Mutating a minibinder against the recombinase XerC

The target was the site-specific tyrosine recombinase XerC from Planctomycetota.

Target sequence: MSKTPWILTREMFLDEQELGDLIESLACAIGTAVRSDRDSALLDQLIVACLSLSGLRNSEFCNLRLVDADLGSRRPFFCVAGTRTEDRKVHIPRLLARLAKQYISGPRSRFLPTGMDAKDENQALILSEKGRPFDRTVLYRRVVKILSSHGLGERASVQLLRHTYGYLAYKRTGGNLLFTQRQLGHAHPMVTAIYQQFVTEDYSTLADQVGAELLRVAPE

Starting binder sequence: MMTLAEIFDKIFKNRPEFIEFLRKRKDELNITDEEIERIAEGDKQEARRFIKNNMDPEDIAILEAFVQ

Here is the predicted structure of the unmutated complex.
Amino acid sequence: MSKTPWILTREMFLDEQELGDLIESLACAIGTAVRSDRDSALLDQLIVACLSLSGLRNSEFCNLRLVDADLGSRRPFFCVAGTRTEDRKVHIPRLLARLAKQYISGPRSRFLPTGMDAKDENQALILSEKGRPFDRTVLYRRVVKILSSHGLGERASVQLLRHTYGYLAYKRTGGNLLFTQRQLGHAHPMVTAIYQQFVTEDYSTLADQVGAELLRVAPE
Amino acid sequence: MMTLAEIFDKIFKNRPEFIEFLRKRKDELNITDEEIERIAEGDKQEARRFIKNNMDPEDIAILEAFVQ
Repeated sequence: MSKTPWILTREMFLDEQELGDLIESLACAIGTAVRSDRDSALLDQLIVACLSLSGLRNSEFCNLRLVDADLGSRRPFFCVAGTRTEDRKVHIPRLLARLAKQYISGPRSRFLPTGMDAKDENQALILSEKGRPFDRTVLYRRVVKILSSHGLGERASVQLLRHTYGYLAYKRTGGNLLFTQRQLGHAHPMVTAIYQQFVTEDYSTLADQVGAELLRVAPE
Repeated sequence: MMTLAEIFDKIFKNRPEFIEFLRKRKDELNITDEEIERIAEGDKQEARRFIKNNMDPEDIAILEAFVQ
């Protein structure tokens, strides 16, 4: 059987406006936080930004280590171990890499217990306020809490954010299904194709682009 | 074709069978024994929360075998 029975519906992901509003709301929460809460607000911002703009699975995000993140280059990425597929590089926006570096040098360093080696690259990238890595249950409970406090309670889940990435990655790259599949780590492109139904493509314009500057019409 | 709501309904009505299904397919679904026991000891909301937060369309397709 090649057809999945599961149907992606519109409420299961955020469009550009909805994600932009969420990200702005998280930024505002940082700016209004009392000092003792600011590091937690920065962690919440990074969690949402990573899940929505890298599309990692809950387990992949929880297991991500410092050594897996190349944040300093012009082409930042996460190395993600595959469970059903080969390991993959997930390329991330430079602005996301900047947020991750800010978290690592600020809140994360303050969360580490005194005496712990901050340079141990085999430690989890994402640590709680207690300096501990998340398991999948602790992370999704936090994600639901974050999203609920920012107006998305009915829709709140880790998969909301990952589907948001799938939709936006497909849409904003002009329908690049292979890129989207590789970033999400889907074994088969048919799984990734669920996002196509929400994106309109103009094949006439694309056909013109293929012919552009390769054809000419003689002057009359 | 099954919605998530329909899948959840079948899981709720057949919970002991669902837990055994998870045990048989845990490697395929990338679920630990500890997570299965948490679902088994929790209410039906625990299973819903786990599925909504951890399962891709590929995983949902595997759950279809249980509800068929």

All structures and binding effects described here were computed, and none was measured.

The first mutant carried A47L, in helix 4 of the binder, and was a poorer predicted binder than the starting design. Neither alanine nor the larger leucine made a steady contact with the target, so the contacts did not explain the loss. The starting design remained the reference, the best design so far and the basis for the next mutant.

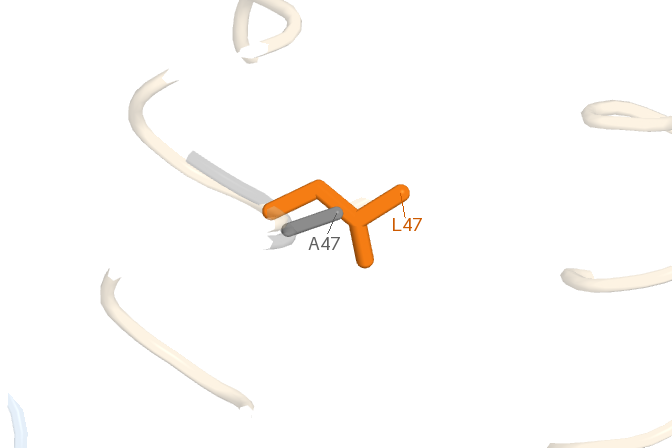
Close-up of A47L, with the old side chain gray and the new one orange; target residues, blue in these views, are too distant to be drawn here. Each close-up shows one of several predicted models, with close polar atoms joined by dashes; only those that persist from model to model count as bonds in the text.

K52L and N54F, made together in helix 4, sent computed binding sharply down. In the reference, K52 had only grazed the target's E154, S157 and Q159, while N54 hydrogen-bonded to the target's N58 and lay against its R136. The mutant could not be placed reliably on the target. Phenylalanine is bulkier than asparagine and lacks its hydrogen-bonding amide, a plausible cause, although K52L may have contributed. Neither mutation was kept.

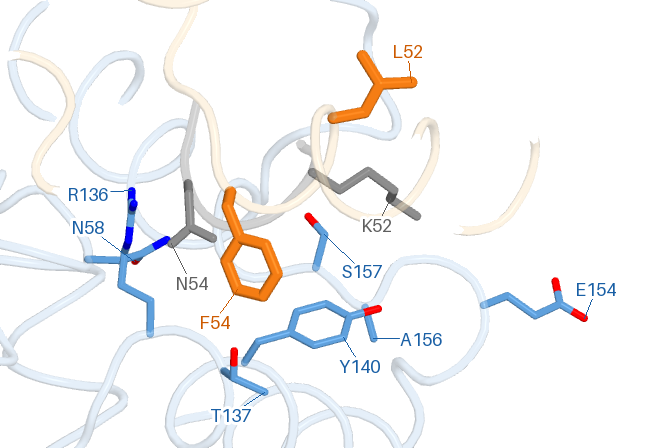
N54F and K52L, with target residues including N58, R136, Y140 and S157.

With E35Q, in helix 3, the design became a much poorer predicted binder. E35 had formed a salt bridge with the target's R136, and without it no dependable arrangement of the complex emerged. Glutamine has nearly the shape of glutamate but no charge, which suggested that the negative charge was what mattered. E35 was retained.

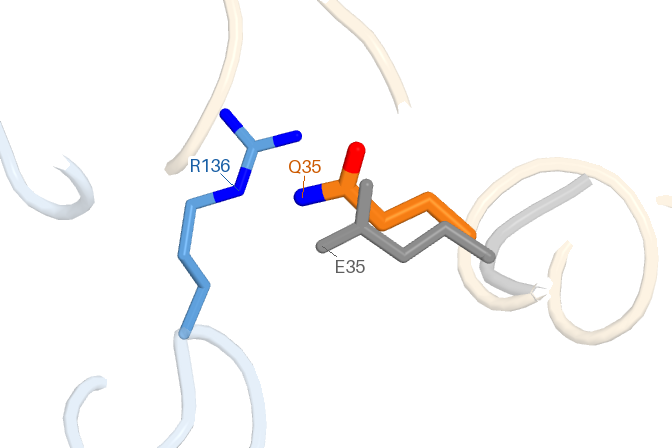
E35Q beside the target's R136, with the mutant superimposed on the reference pose.

Computed binding went up with M1Q, in the binder's N-terminal loop. Methionine had rested against the target's P5 and I7, whereas glutamine hydrogen-bonded to the backbone of the target's T4. Exposed backbone in a loop offers partners for an amide side chain, which may explain the gain. Elsewhere, the backbone of the binder's K52 gained a hydrogen bond to the target's S157, and the binder's R38 came close to the like-charged R141 of the target. This mutant became the reference.

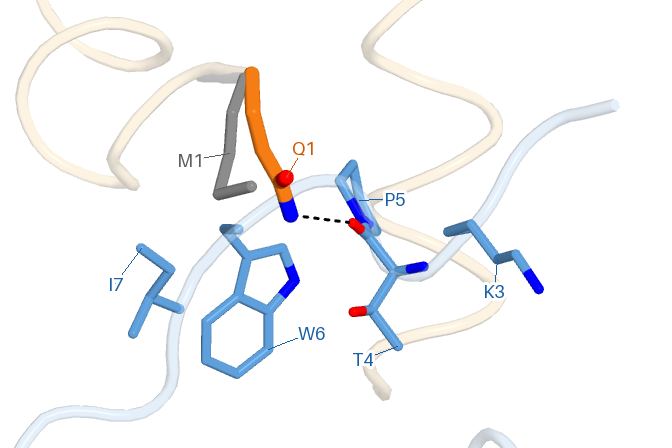
M1Q and the target segment from K3 to I7.

The next mutant combined Q1T with P57A, in helix 5, and was a better predicted binder. Threonine gave up the hydrogen bond to the target's T4 and leaned on its P5. P57 had touched the target's W6 and V191; alanine kept the W6 contact and added a hydrogen bond to that residue through its own backbone. Unlike proline, alanine has a backbone NH to donate, which may have helped.

The binder's N-terminus also shifted: M2 exchanged backbone pairing with the target's P5 for pairing with I7, and T3 settled against the target's I7 and T9. The binder's R38 moved away from the target's R141. Neither mutation could be credited alone, and both were carried forward.

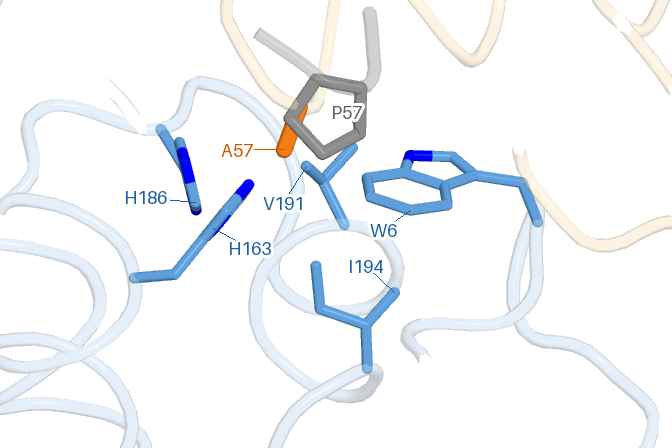
P57A, with the target's W6, H163, H186, V191 and I194.

I60L, in helix 5, made computed binding go down steeply. Isoleucine and leucine both lay against the target's W6. The binder's T3 lost its contact with the target's T9, and its D56 fitted less closely against the target's R57, while the binder's R49, N53 and E64 gained contacts. These mixed changes did not clearly account for so large a drop. The reference stayed as it was.

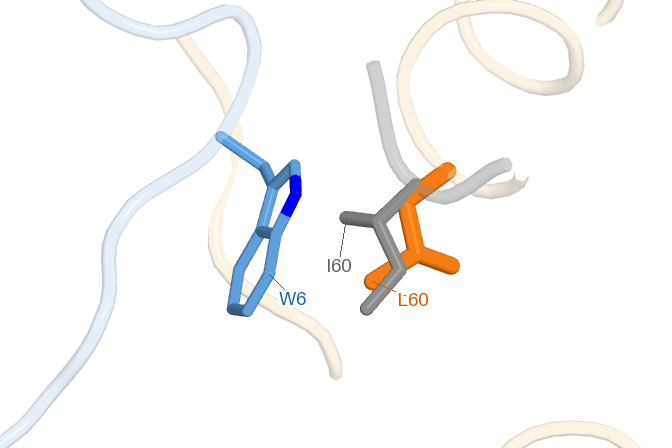
I60L next to the target's W6.

Pairing T1Q with R49L, in helix 4, produced a better predicted binder. Where threonine had touched the target's P5, glutamine restored the hydrogen bond to the T4 backbone and also lay along W6 and I7. R49 had no steady contact in the reference, and leucine only brushed the target's Y140. The richer contacts of Q1 fitted the earlier result with M1Q, but the share of each mutation was unknown. Both entered the reference.

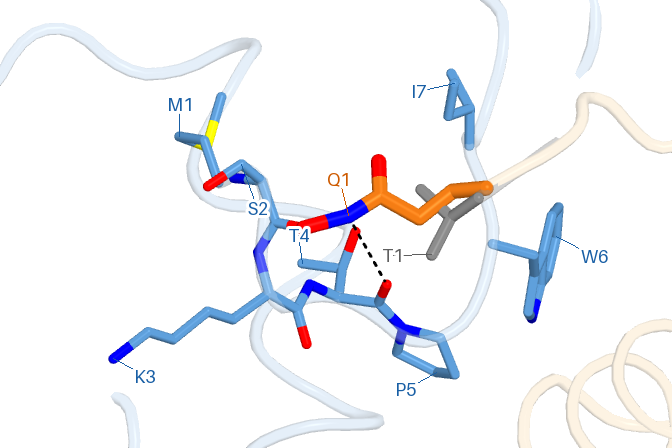
T1Q and the target's N-terminal residues, M1 to I7.

Computed binding went down with N30G, in the loop after helix 2. The hydrogen bond from this position to the target's R136 used the binder's backbone, and it survived. The binder's L29 even gained a backbone hydrogen bond to the target's R84. Farther away, however, the binder's K52 lost its hydrogen bonds to the target's S157 and Q159, and N54 slipped off the target's R136. Glycine may have loosened the loop and altered how the binder sat. N30 was kept.

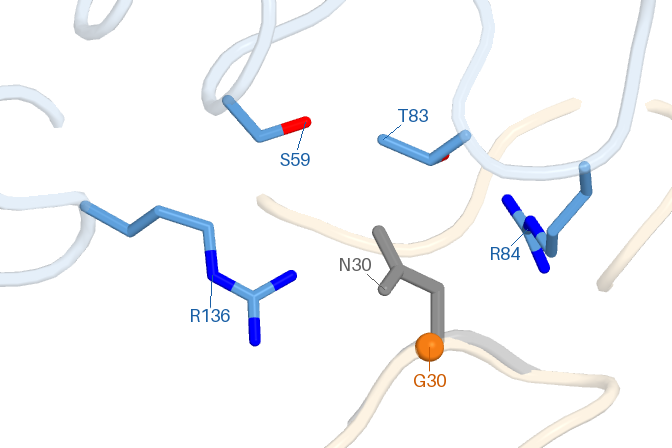
N30G, with the target's S59, T83, R84 and R136.

A mutant with E28R in helix 2 and N53Q in helix 4 was a far poorer predicted binder. The backbone of E28 had hydrogen-bonded to the target's R84. N53 had nestled among the target's Y140, S157 and V158, hydrogen-bonding to the V158 backbone. The mutant's position on the target was too uncertain to show new contacts. Arginine might have been repelled by R84, or glutamine might have been too long for the site of N53. The pair was discarded.

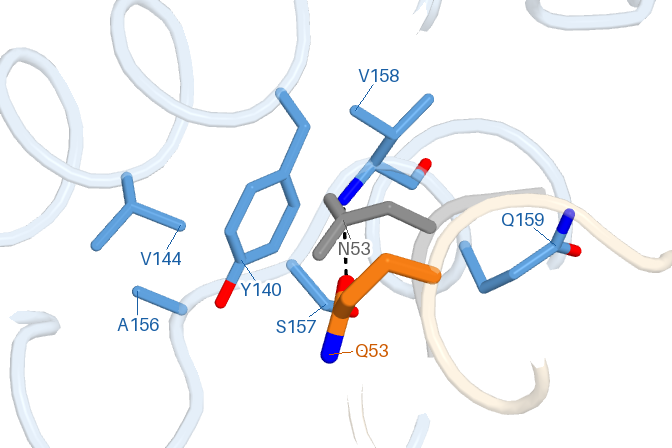
N53Q, with target residues including Y140, S157, V158 and Q159.

N53Y together with M55Q, in the loop after helix 4, also took computed binding far down. The reference had N53 bonded to the target's V158 backbone, and the backbone of M55 bonded to the target's Q159. No reliable model of the mutant complex was obtained. Both replacements of N53 were larger than asparagine, consistent with a tight site, but each had come with a second mutation. The reference was unchanged.

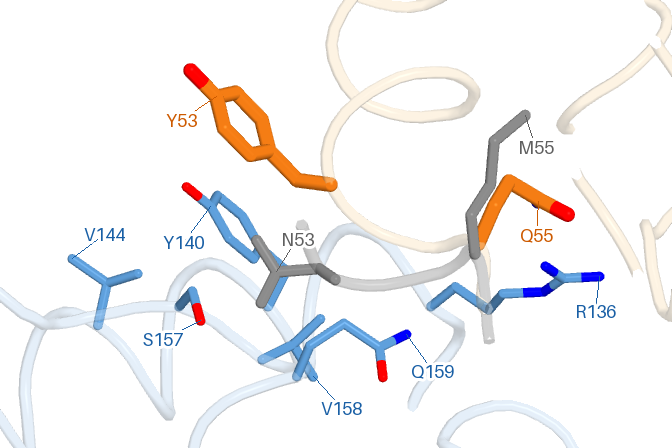
N53Y and M55Q, with target residues including Y140, S157, V158 and Q159.

Introducing L4R in helix 1 and K52G in helix 4 gave a much poorer predicted binder. L4 had made a hydrophobic contact with the target's M12, and the backbone of K52 had hydrogen-bonded to the target's S157 and Q159. Where the mutant would sit remained unclear. A charge is ill suited to a hydrophobic contact, and glycine tends to destabilize helices, so either mutation could have been responsible. Neither was adopted.

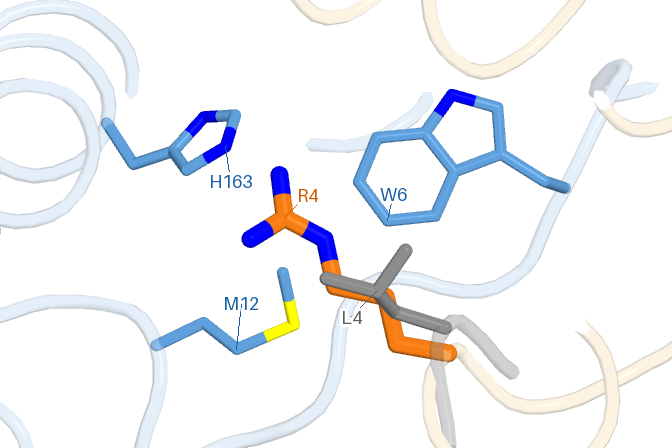
L4R near the target's W6, M12 and H163, with the mutant superimposed on the reference pose.

I60L was then made in the current reference, which contained Q1 and L49, and computed binding went down by a wide margin. Leucine again preserved the contact with the target's W6, and the binder's I7 gained one. However, the binder's T3 came away from the target's I7 and T9, and its A61 from the target's P5. The different branching of leucine may have disturbed the fit around W6. The mutant was set aside.

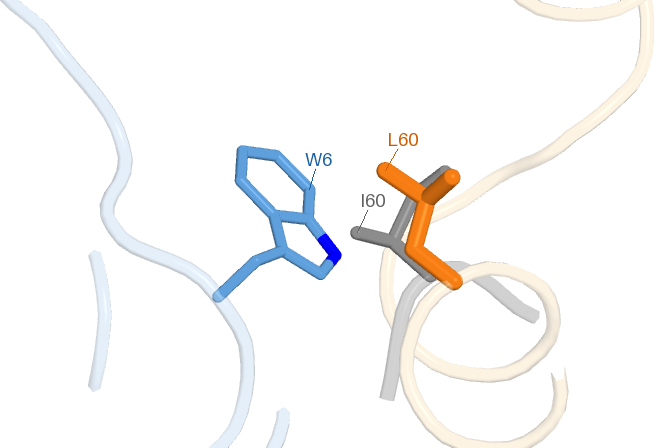
I60L and the target's W6.

When I60L was accompanied by E64A, also in helix 5, the result was a better predicted binder. L60 lay against the target's W6, as isoleucine had. E64 had touched W6, whereas alanine touched both W6 and P5. The binder's Q1 and M2 also gained contacts with the target's P5, although T3 lost the target's I7 and M55 its hydrogen bond to the target's Q159.

Because I60L alone had lowered computed binding in the same reference, E64A made the difference in the presence of leucine. A small, uncharged side chain may have let the helix settle against these nonpolar rings. E64A was not tested alone, so whether L60 added anything was unknown. The double mutant became the reference.

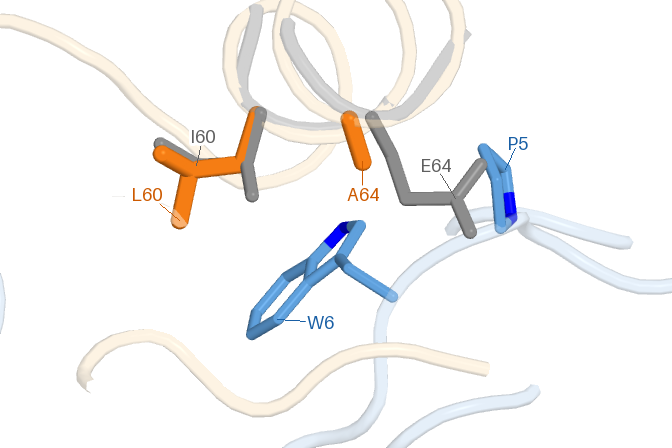
E64A and I60L, with the target's P5 and W6.

E35G lowered computed binding. The salt bridge from helix 3 to the target's R136 disappeared, and glycine made no lasting contact in its place. The drop was smaller than with E35Q in the starting design, but both results pointed to a need for the negative charge. E35 stayed.

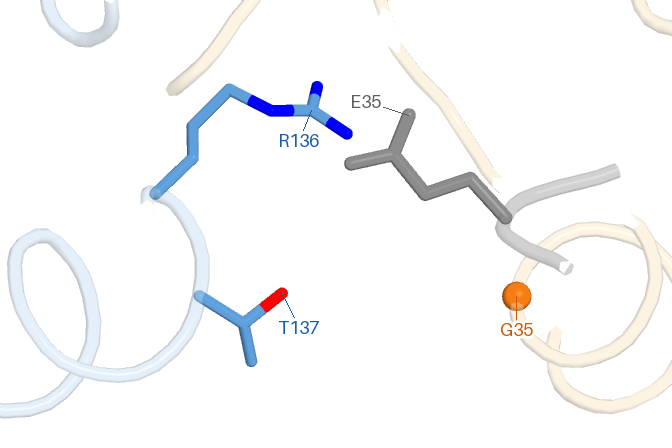
E35G, with the target's R136 and T137.

D27A, in helix 2, left computed binding about the same. Neither aspartate nor alanine engaged the target steadily, so this charge, unlike that of E35, appeared dispensable. The reference kept D27.

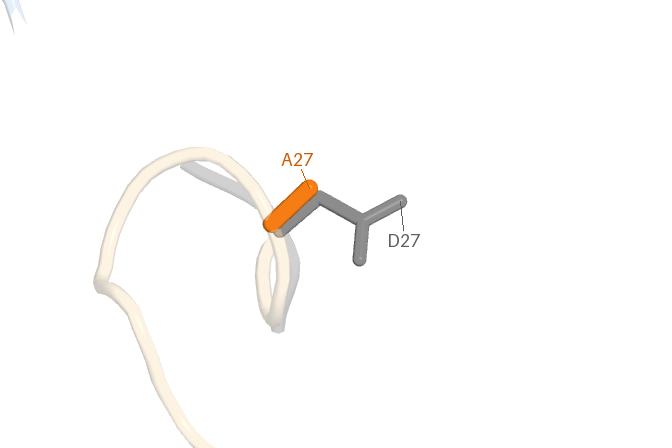
D27A, with no target residue near enough to be drawn.

The combination of D27E and E35V was a far poorer predicted binder. Position 27 still made no steady contact, and valine could not replace the salt bridge from E35 to the target's R136. The binder's E28 traded its backbone hydrogen bond to the target's R84 for a salt bridge, and L29 gained a backbone hydrogen bond to the target's R136. Meanwhile, the binder's R38 lost its hydrogen bond to the target's T137, and Q1 its contact with the target's W6. The other results at position 35 made E35V the likelier cause, though it was not isolated. Neither mutation was kept.

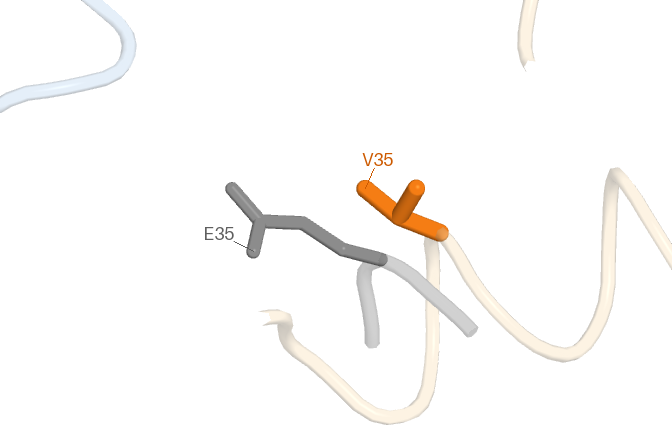
E35V, with the reference binder superimposed on the mutant's pose and no target residue near enough to be drawn.

The best design overall was the reference established by I60L and E64A. It differed from the start by M1Q, R49L, P57A, I60L and E64A, and was a far better predicted binder, with a confidently modelled interface.

Final binder sequence: QMTLAEIFDKIFKNRPEFIEFLRKRKDELNITDEEIERIAEGDKQEARLFIKNNMDAEDLAILAAFVQ

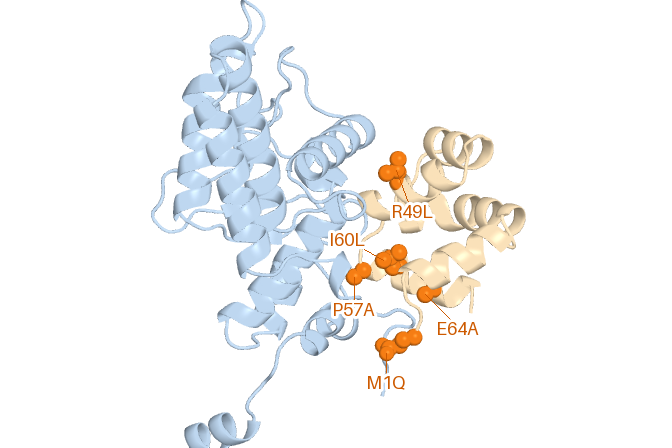
The final complex, with the target pale blue, the binder pale orange and the side chains that differ from the start as orange spheres.

The predictions favored a binder that fitted closely along the target's N-terminal loop. Glutamine at binder position 1 bonded to the target's T4 backbone, the backbone of M2 paired with the target's P5 and I7, and the hydrophobic L4 met the target's M12. Around the target's P5 and W6, the favored arrangement was alanine at binder positions 57 and 64 with a larger hydrophobic residue at 60, where leucine was tolerated only alongside A64.

On the target's arginine-rich surface, the predictions favored acidic partners, most clearly the binder's E35 opposite R136. The binder's D56 paired with the target's R57 and R162, E58 with R57, and D59 with R84, although none of these was mutated. Compact amides at binder positions 53 and 54 supplied hydrogen bonds to the target's V158 backbone and N58. The changes to avoid were loss of the charge at 35, glycine at 30 and leucine at 47. On the weaker evidence of double mutants, the predictions also argued against larger side chains at 53 and 54, arginine at 4 or 28, and glycine at 52.